Researcher: The surface in question combines helices and loops on the oxidative damage protection protein from Gemmatimonadota, possibly one domain of it, and the binder covering it is a nanobody.

Target: MAVITCARCGLEGESQAFKPLPTEFGQRIYDTICKTCWAEWLKTQQQLINHYGLVPHQPKAKELLLRNMEQFLFGEGAADSIP

Starting nanobody: QVQLVETGGGLVQPGGSLKLSCAASGSLSKFLSVGWYRQAPGKQRELVATMLINGRTYSEDSVKGRFTISRDNAKNTVYLQMNSLKPEDTAVYYCNALELFNIFADYWGQGTQVTVSS

Predicted structure:
């Protein structure tokens, strides 16, 4: 494990034990997002699944969750939510 | 390292029933969702039914009312009860599980053949 300065919360925290996704985006999360902020995303993911009645096996549900993950962790791709 | 093994397939007459089992090599609590897909010859694999860790289920419209997904956490097994079977249900049925913490990582079973024919 490593101590990193988290890109989301700005605090020093432990990195994750493993790469959460097998993509370049997953590598970015592994390198820059602390365990605590990742755990907060997982809680938010479950809330989104329950609120919208998502079926995680469906490609559209995965796309929605990925966009929300990017926004939650890095604040990206949410132009419509900024006035 | 997670293994999923499907059983319960076979030959059945129209209107009959089968119960498929998907036994996981570890605890079901490690999965966000476990589901069943099917693939008929020459067709794309399609989602049939799924159960989330919180117990919520989904079934494709063509099987609603006929197929029921359930689980036994003590046996690390997910079931698909298939009633009122029709020839169009003939396919290889696959179990698929999504990791709890990484919905983009999944595991597939080897599949079990279901044939509905008179």
């Amino acid at each position: 494990m490593a101590v990193i300065t988290c890109a989301r919360c700005g605090l020093e925290g432990e990195s994750q034990a493993f790469k959460p996704l097998p993509t370049e985006f997953g590598q970015r999360i592994y390198d820059t997002i602390c365990k605590t902020c990742w755990a907060e995303w997982l809680k938010t993911q479950q809330q989104l699944i329950n609120h919208y009645g998502l079926v995680p096996h469906q490609p559209k549900a995965k796309e929605l969750l990925l966009r929300n993950m990017e926004q939650f962790l890095f604040g990206e791709g949410a132009a419509d939510s900024i006035p | 390292q997670v293994q999923l093994v499907e059983t319960g397939g076979g030959l059945v007459q129209p209107g009959g029933s089968l119960k498929l089992s998907c036994a996981a090599s570890g605890s079901l609590s490690k999965f966000l969702s476990v589901g069943w897909y099917r693939q008929a010859p020459g067709k794309q694999r399609e989602l049939v039914a799924t159960m989330l860790i919180n117990g919520r289920t989904y079934s494709e419209d063509s099987v609603k009312g006929r197929f029921t997904i359930s689980r036994d956490n003590a046996k690390n097994t997910v079931y698909l009860q298939m009633n009122s079977l029709k020839p169009e249900d003939t396919a290889v049925y696959y179990c698929n599980a999504l990791e709890l913490f990484n919905i983009f990582a999944d595991y597939w079973g080897q599949g079990t053949q279901v044939t509905v024919s008179s």

Modeller: All structures and outcomes here are computed, not measured in an assay. Numbering runs sequentially along each chain, not by an antibody scheme. The nanobody's CDR1, CDR2 and framework surround the target loop bearing Pro56 and His57, while CDR3 reaches the helices and the loop around target Pro20. Each step mutates the reference, the best nanobody so far.

Researcher: Is T50R/L52Y/F104W tolerated without loss of affinity?

Modeller: No, predicted affinity falls sharply. In CDR2, Thr50 hydrogen-bonds to target His57 and Leu52 rests on target Pro56. In CDR3, Phe104 meets target Leu21, Lys62 and Leu66. All three replacements are larger, so crowding is plausible, but no reliable pose emerges.

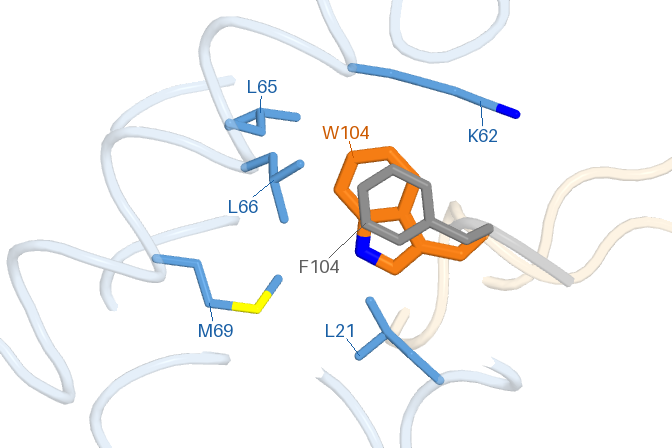
F104W near target Leu21, Lys62 and Leu66, with the old side chain gray, the new one orange and target residues blue. Each close-up shows one of several predicted models, with close polar atoms joined by dashes; a bond that most other predictions lack is treated as absent in the text.

Researcher: Does I103V/F104I improve binding over the reference?

Modeller: No, modelled binding declines greatly, and the placement is uncertain. CDR3's Ile103 lies against target Lys62 and Leu65. Shrinking it and its aromatic neighbour may leave this largely hydrophobic patch underfilled.

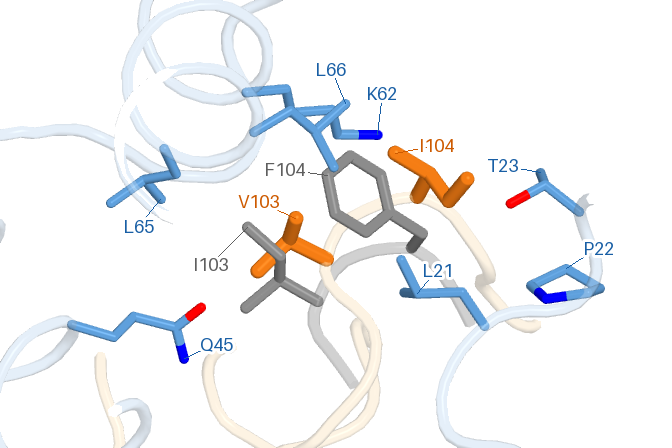
I103V and F104I near target Leu21, Lys62, Leu65 and Leu66.

Researcher: Is G35T/F104I a weaker or stronger partner?

Modeller: Much weaker, the prediction suggests, with no dependable pose. Gly35 in CDR1 only grazes target His57 and may lack room for a side chain, though the lost Phe104 ring could equally be responsible.

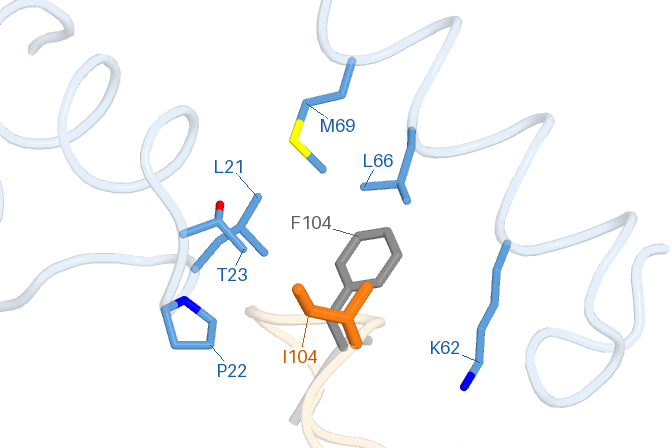
F104I near target Leu21, Lys62 and Leu66.

Researcher: Is affinity preserved with L32V/L52F?

Modeller: No, a large loss is predicted. Both leucines flank target Pro56, and CDR1's Leu32 also touches target Ile49. Valine may fall short and phenylalanine may crowd the proline, but the modelled complex is too uncertain to tell.

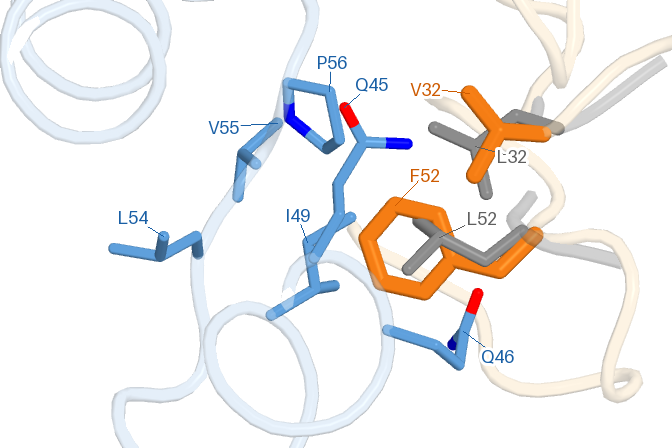
L32V and L52F near target Ile49 and Pro56.

Researcher: Does Y58R/F104L bind better than the reference?

Modeller: No, computed binding declines, though less steeply than in the earlier steps. Tyr58 in CDR2 covers target Val55, a poor partner for charged arginine, and leucine lacks Phe104's broad face. Without a trustworthy pose, either explanation is tentative.

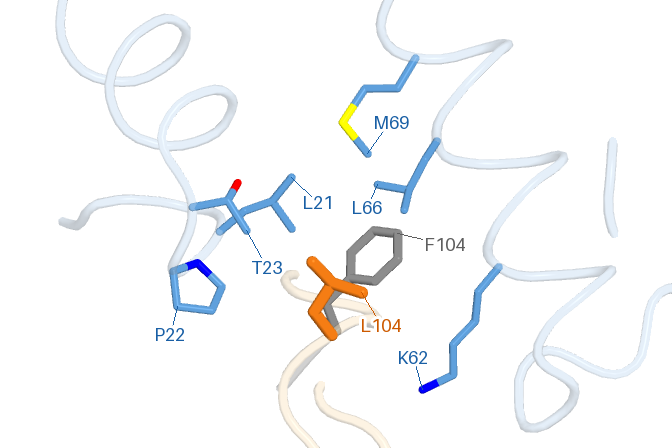
F104L near target Leu21, Lys62 and Leu66.

Researcher: Is G35Q/F101M weaker or stronger?

Modeller: Far weaker, by prediction, and its position is unresolved. Glutamine adds bulk near target His57, while flexible methionine replaces the CDR3 ring resting on target Leu42. Either could disturb the fit.

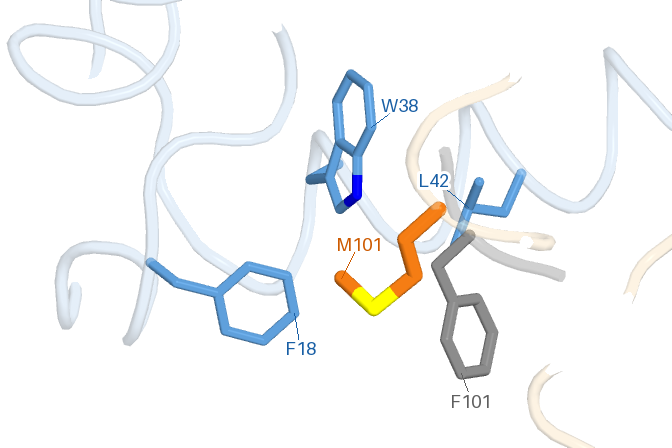
F101M near target Phe18, Trp38 and Leu42.

Researcher: Is S33G/L98F/F101V tolerated?

Modeller: No, expected affinity drops heavily, with no convincing pose. Glycine removes the CDR1 hydroxyl that bonds to target His57. Phenylalanine enlarges CDR3's Leu98, which sits against target Pro56 and His57, and valine shortens the reach toward target Leu42. Their effects cannot be separated.

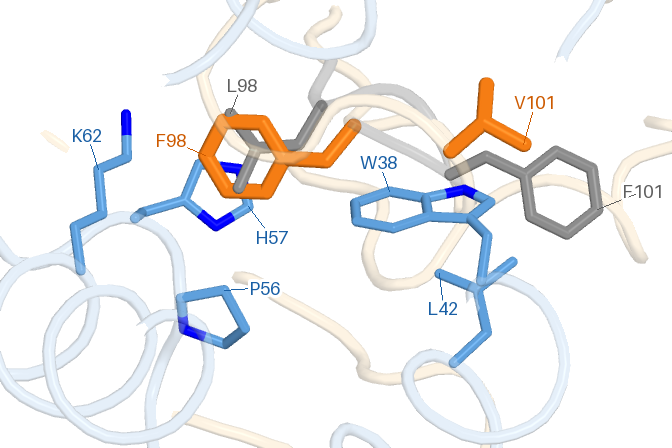
L98F and F101V near target Leu42, Pro56 and His57.

Researcher: Compared with the reference, does I103M/A105I improve binding?

Modeller: Yes, predicted binding improves, and this becomes the reference. Met103 gives up isoleucine's backbone hydrogen bond to target Lys62, but still touches Lys62 and Leu65 and adds target Gln45 and Pro56. Its long, flexible chain seems suited to spanning the helices and loop. Ile105, also in CDR3, has no lasting contact, though it could contribute indirectly.

Elsewhere, Phe104 gains target Met69 and Asn102 settles against target Pro20. Thr50 trades its hydrogen bond to target His57 for packing, and Asn54 loses its bond to target Asn50.

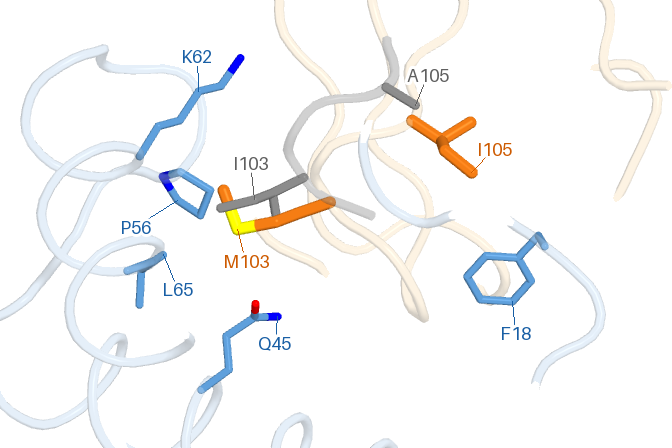
I103M and A105I with target Phe18, Gln45, Pro56, Lys62 and Leu65.

Researcher: Does F101W/N102S make a weaker or stronger partner?

Modeller: Much stronger, it appears from the prediction, so both mutations carry forward. Trp101 keeps a backbone hydrogen bond to target Trp38 but leaves target Leu42 for Lys19 and Pro20. Ser102, like asparagine, touches target Pro20 and bonds to its backbone. The broader ring may cover this loop better, with the small serine leaving it room, but neither is tested alone.

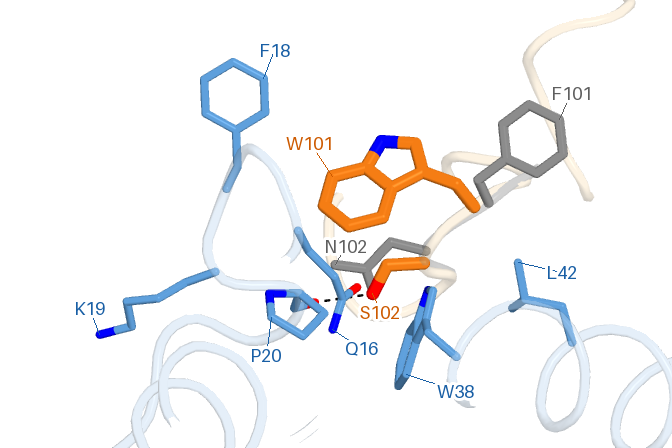
F101W and N102S near target Lys19, Pro20, Trp38 and Leu42.

Researcher: Can the nanobody take L52F/F104I without losing affinity?

Modeller: No, modelled affinity falls a long way, and no reliable pose remains. Leu52 sits on target Pro56, and Phe104 now lies among target Leu21, Leu66 and Met69. Both mutations recur from earlier losses, suggesting that shape matters beyond hydrophobicity, although neither appears alone.

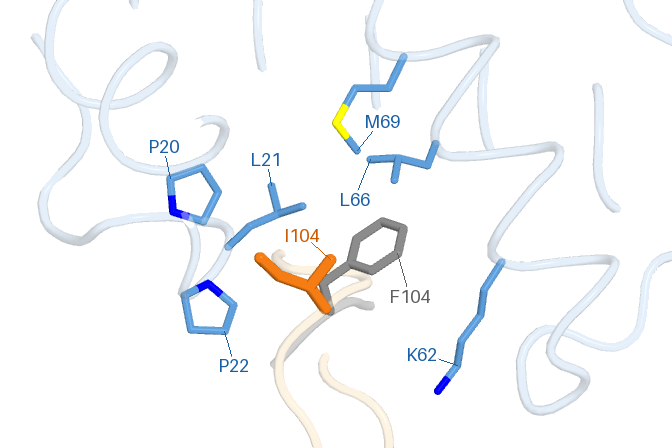
F104I, laid onto the earlier design's pose, near target Leu21, Leu66 and Met69.

Researcher: Is binding better with L32R/T50S/S102L?

Modeller: No, it is predicted to be far worse. Arg32 only brushes target Gln46, Ile49 and Pro56, where leucine sat snugly against the latter two. Ser50 still touches target His57. Leu102 contacts target Phe18 and Pro20 but cannot make serine's side-chain hydrogen bond. Trp101 returns to target Leu42, losing Pro20 and its bond to Trp38, and Met103 exchanges target Lys62 for Ile49. Poorer packing and a disturbed CDR3 probably both count.

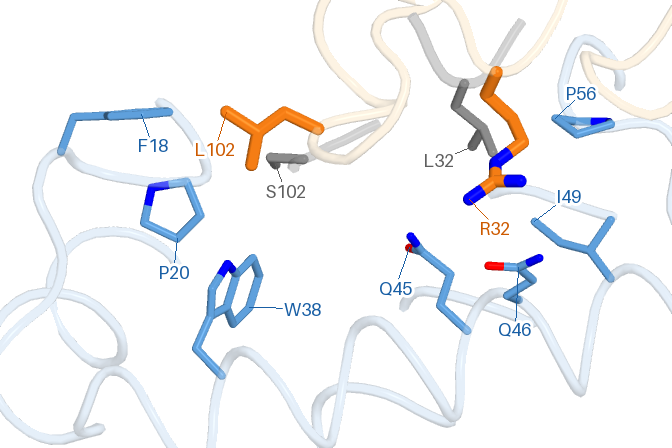
L32R and S102L near target Phe18, Pro20, Ile49 and Pro56.

Researcher: Is V34I/Y58W/E99D weaker or stronger?

Modeller: Stronger, according to the prediction, and it becomes the reference. The nanobody's Trp58 stays on target Val55 but loses the hydrogen bond tyrosine had formed with target Gln58. CDR1's Ile34 only skims target His57, as valine did, and CDR3's position 99 has no stable contact before or after. Asn96 in CDR3 adds a backbone hydrogen bond to target His57, and Trp101 reaches target Gln16. A wider ring over Val55 may help, but the contacts do not single out a cause.

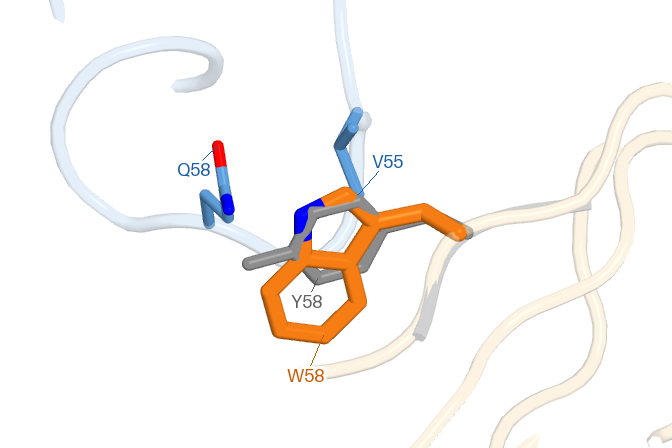
Y58W beside target Val55 and Gln58.

Researcher: Does affinity hold with L52I/L98W?

Modeller: No, the computed loss is large. Ile52 keeps target Pro56, but Trp98 leaves it, touching target His57 and Lys62. Met103 loses target Gln45 and Pro56, and Trp101 loses target Gln16, suggesting that the bulky ring displaces CDR3. Ser33 gains target Pro56, and Thr50 and Asn54 regain their hydrogen bonds, evidently without compensating.

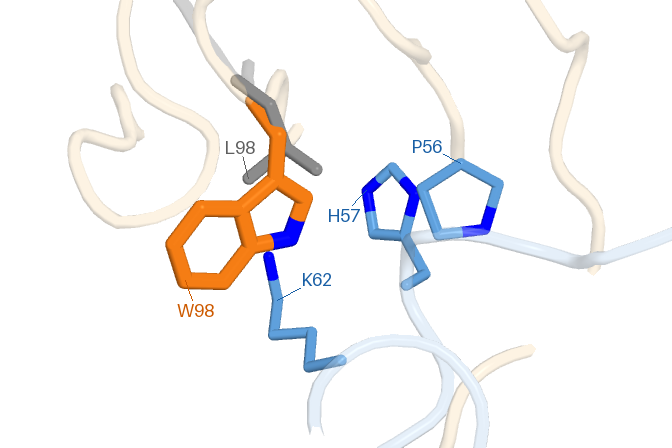
L98W near target Pro56, His57 and Lys62.

Researcher: Does S33L/T50Y/I105E improve on the reference?

Modeller: No, expected binding declines sharply, and the pose is unreliable. Leucine removes Ser33's hydrogen bond to target His57, and tyrosine may not fit where Thr50 meets target Val55 and His57. Glutamate adds charge where Ile105 now lightly touches target Lys19 and Pro20.

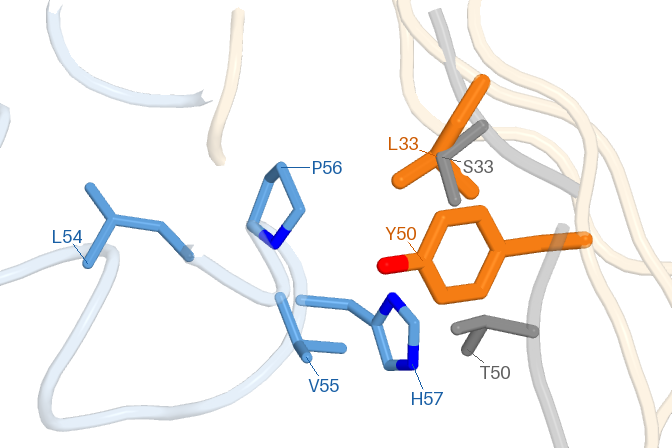
S33L and T50Y near target Val55, Pro56 and His57.

Researcher: Which way does S33L/T50L/W101V shift binding?

Modeller: Toward much weaker, by prediction, with no credible placement. Two leucines replace small hydroxyl residues beside target His57. Valine also seems too small to cover target Gln16, Phe18, Pro20 and Trp38, as Trp101 does in the reference.

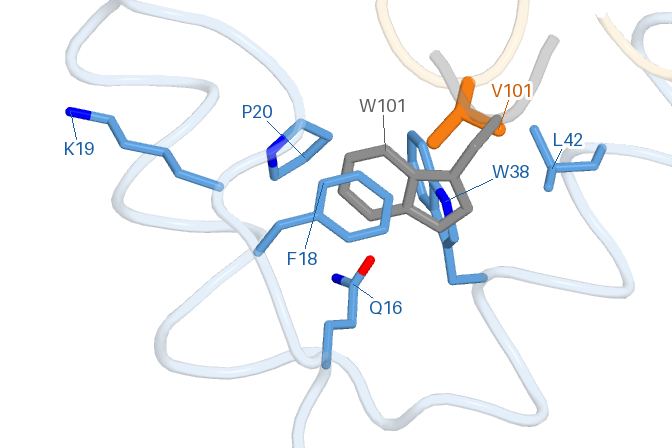
W101V near target Gln16, Phe18, Pro20 and Trp38.

Researcher: Is R56K/N96V/M103L tolerated?

Modeller: No, predicted affinity drops greatly. CDR2's Arg56 hydrogen-bonds to the backbone of target Gly53 and Leu54, whereas lysine merely grazes Gly53, so positive charge alone seems not to preserve that grip. Val96 loses both of asparagine's bonds to target His57. Leu103 keeps target Gln45 and Lys62 but misses Pro56 and Leu65. A new bond from framework Tyr37 to the target His57 backbone apparently cannot offset this.

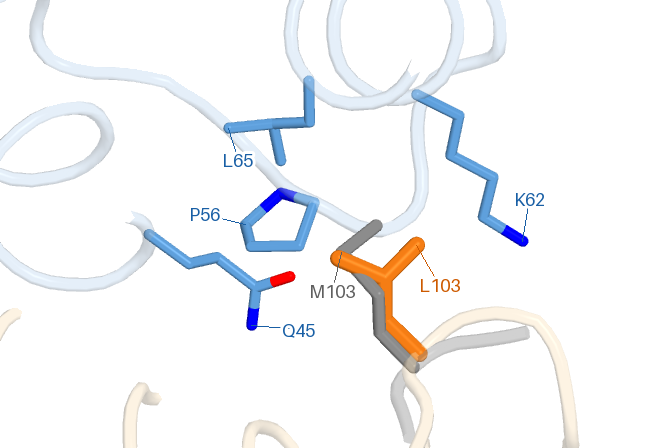
M103L near target Gln45, Pro56, Lys62 and Leu65.

Researcher: Against the reference, does L98E/M103P improve binding?

Modeller: No, modelled binding is far poorer, and no pose is dependable. Glutamate puts a charge where Leu98 covers target Pro56 and His57. Proline lacks methionine's reach toward the helices and may also bend CDR3.

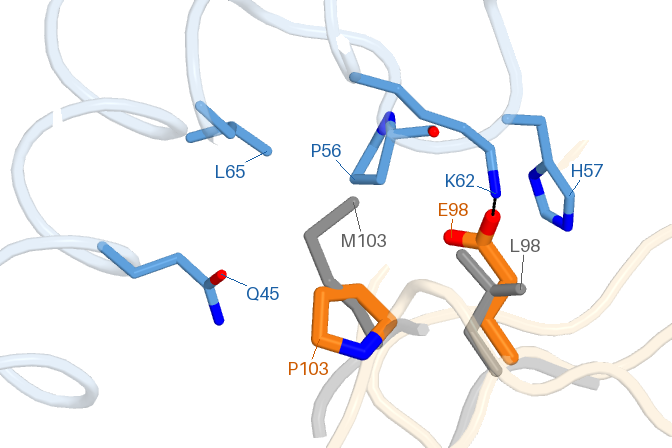
L98E and M103P near target Gln45, Pro56, His57, Lys62 and Leu65.

Researcher: Which design is best overall?

Modeller: The one carrying V34I/Y58W/E99D/F101W/N102S/I103M/A105I. It is predicted to bind far better than the start, with a confidently modelled interface.

Final nanobody: QVQLVETGGGLVQPGGSLKLSCAASGSLSKFLSIGWYRQAPGKQRELVATMLINGRTWSEDSVKGRFTISRDNAKNTVYLQMNSLKPEDTAVYYCNALDLWSMFIDYWGQGTQVTVSS

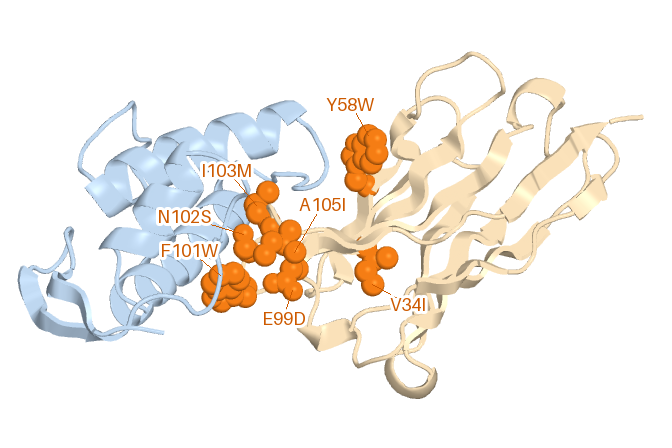
The whole final complex, with the target pale blue, the binder pale orange and side chains that differ from the start as orange spheres.

Researcher: What does this target want from a binder?

Modeller: The predictions favor a close fit around target His57, with small Ser33 and Thr50, hydrogen-bonding Asn96, and framework Tyr37 and Leu47. They favor leucines at nanobody positions 32, 52 and 98 around target Pro56, Arg56 bonding to the loop backbone, and an aromatic at 58 over target Val55.

In CDR3, they favor broad Trp101 and small, polar Ser102 at target Pro20, flexible Met103 bridging helices and loop, and Phe104 among target Leu21, Leu66 and Met69. Because mutations always come in groups, each preference is an inference. The predictions argue against crowding target Pro56 and His57, putting charges at hydrophobic contacts, removing the hydrogen bonds from nanobody positions 33, 56, 96 and 102, shrinking Trp101 or replacing Phe104.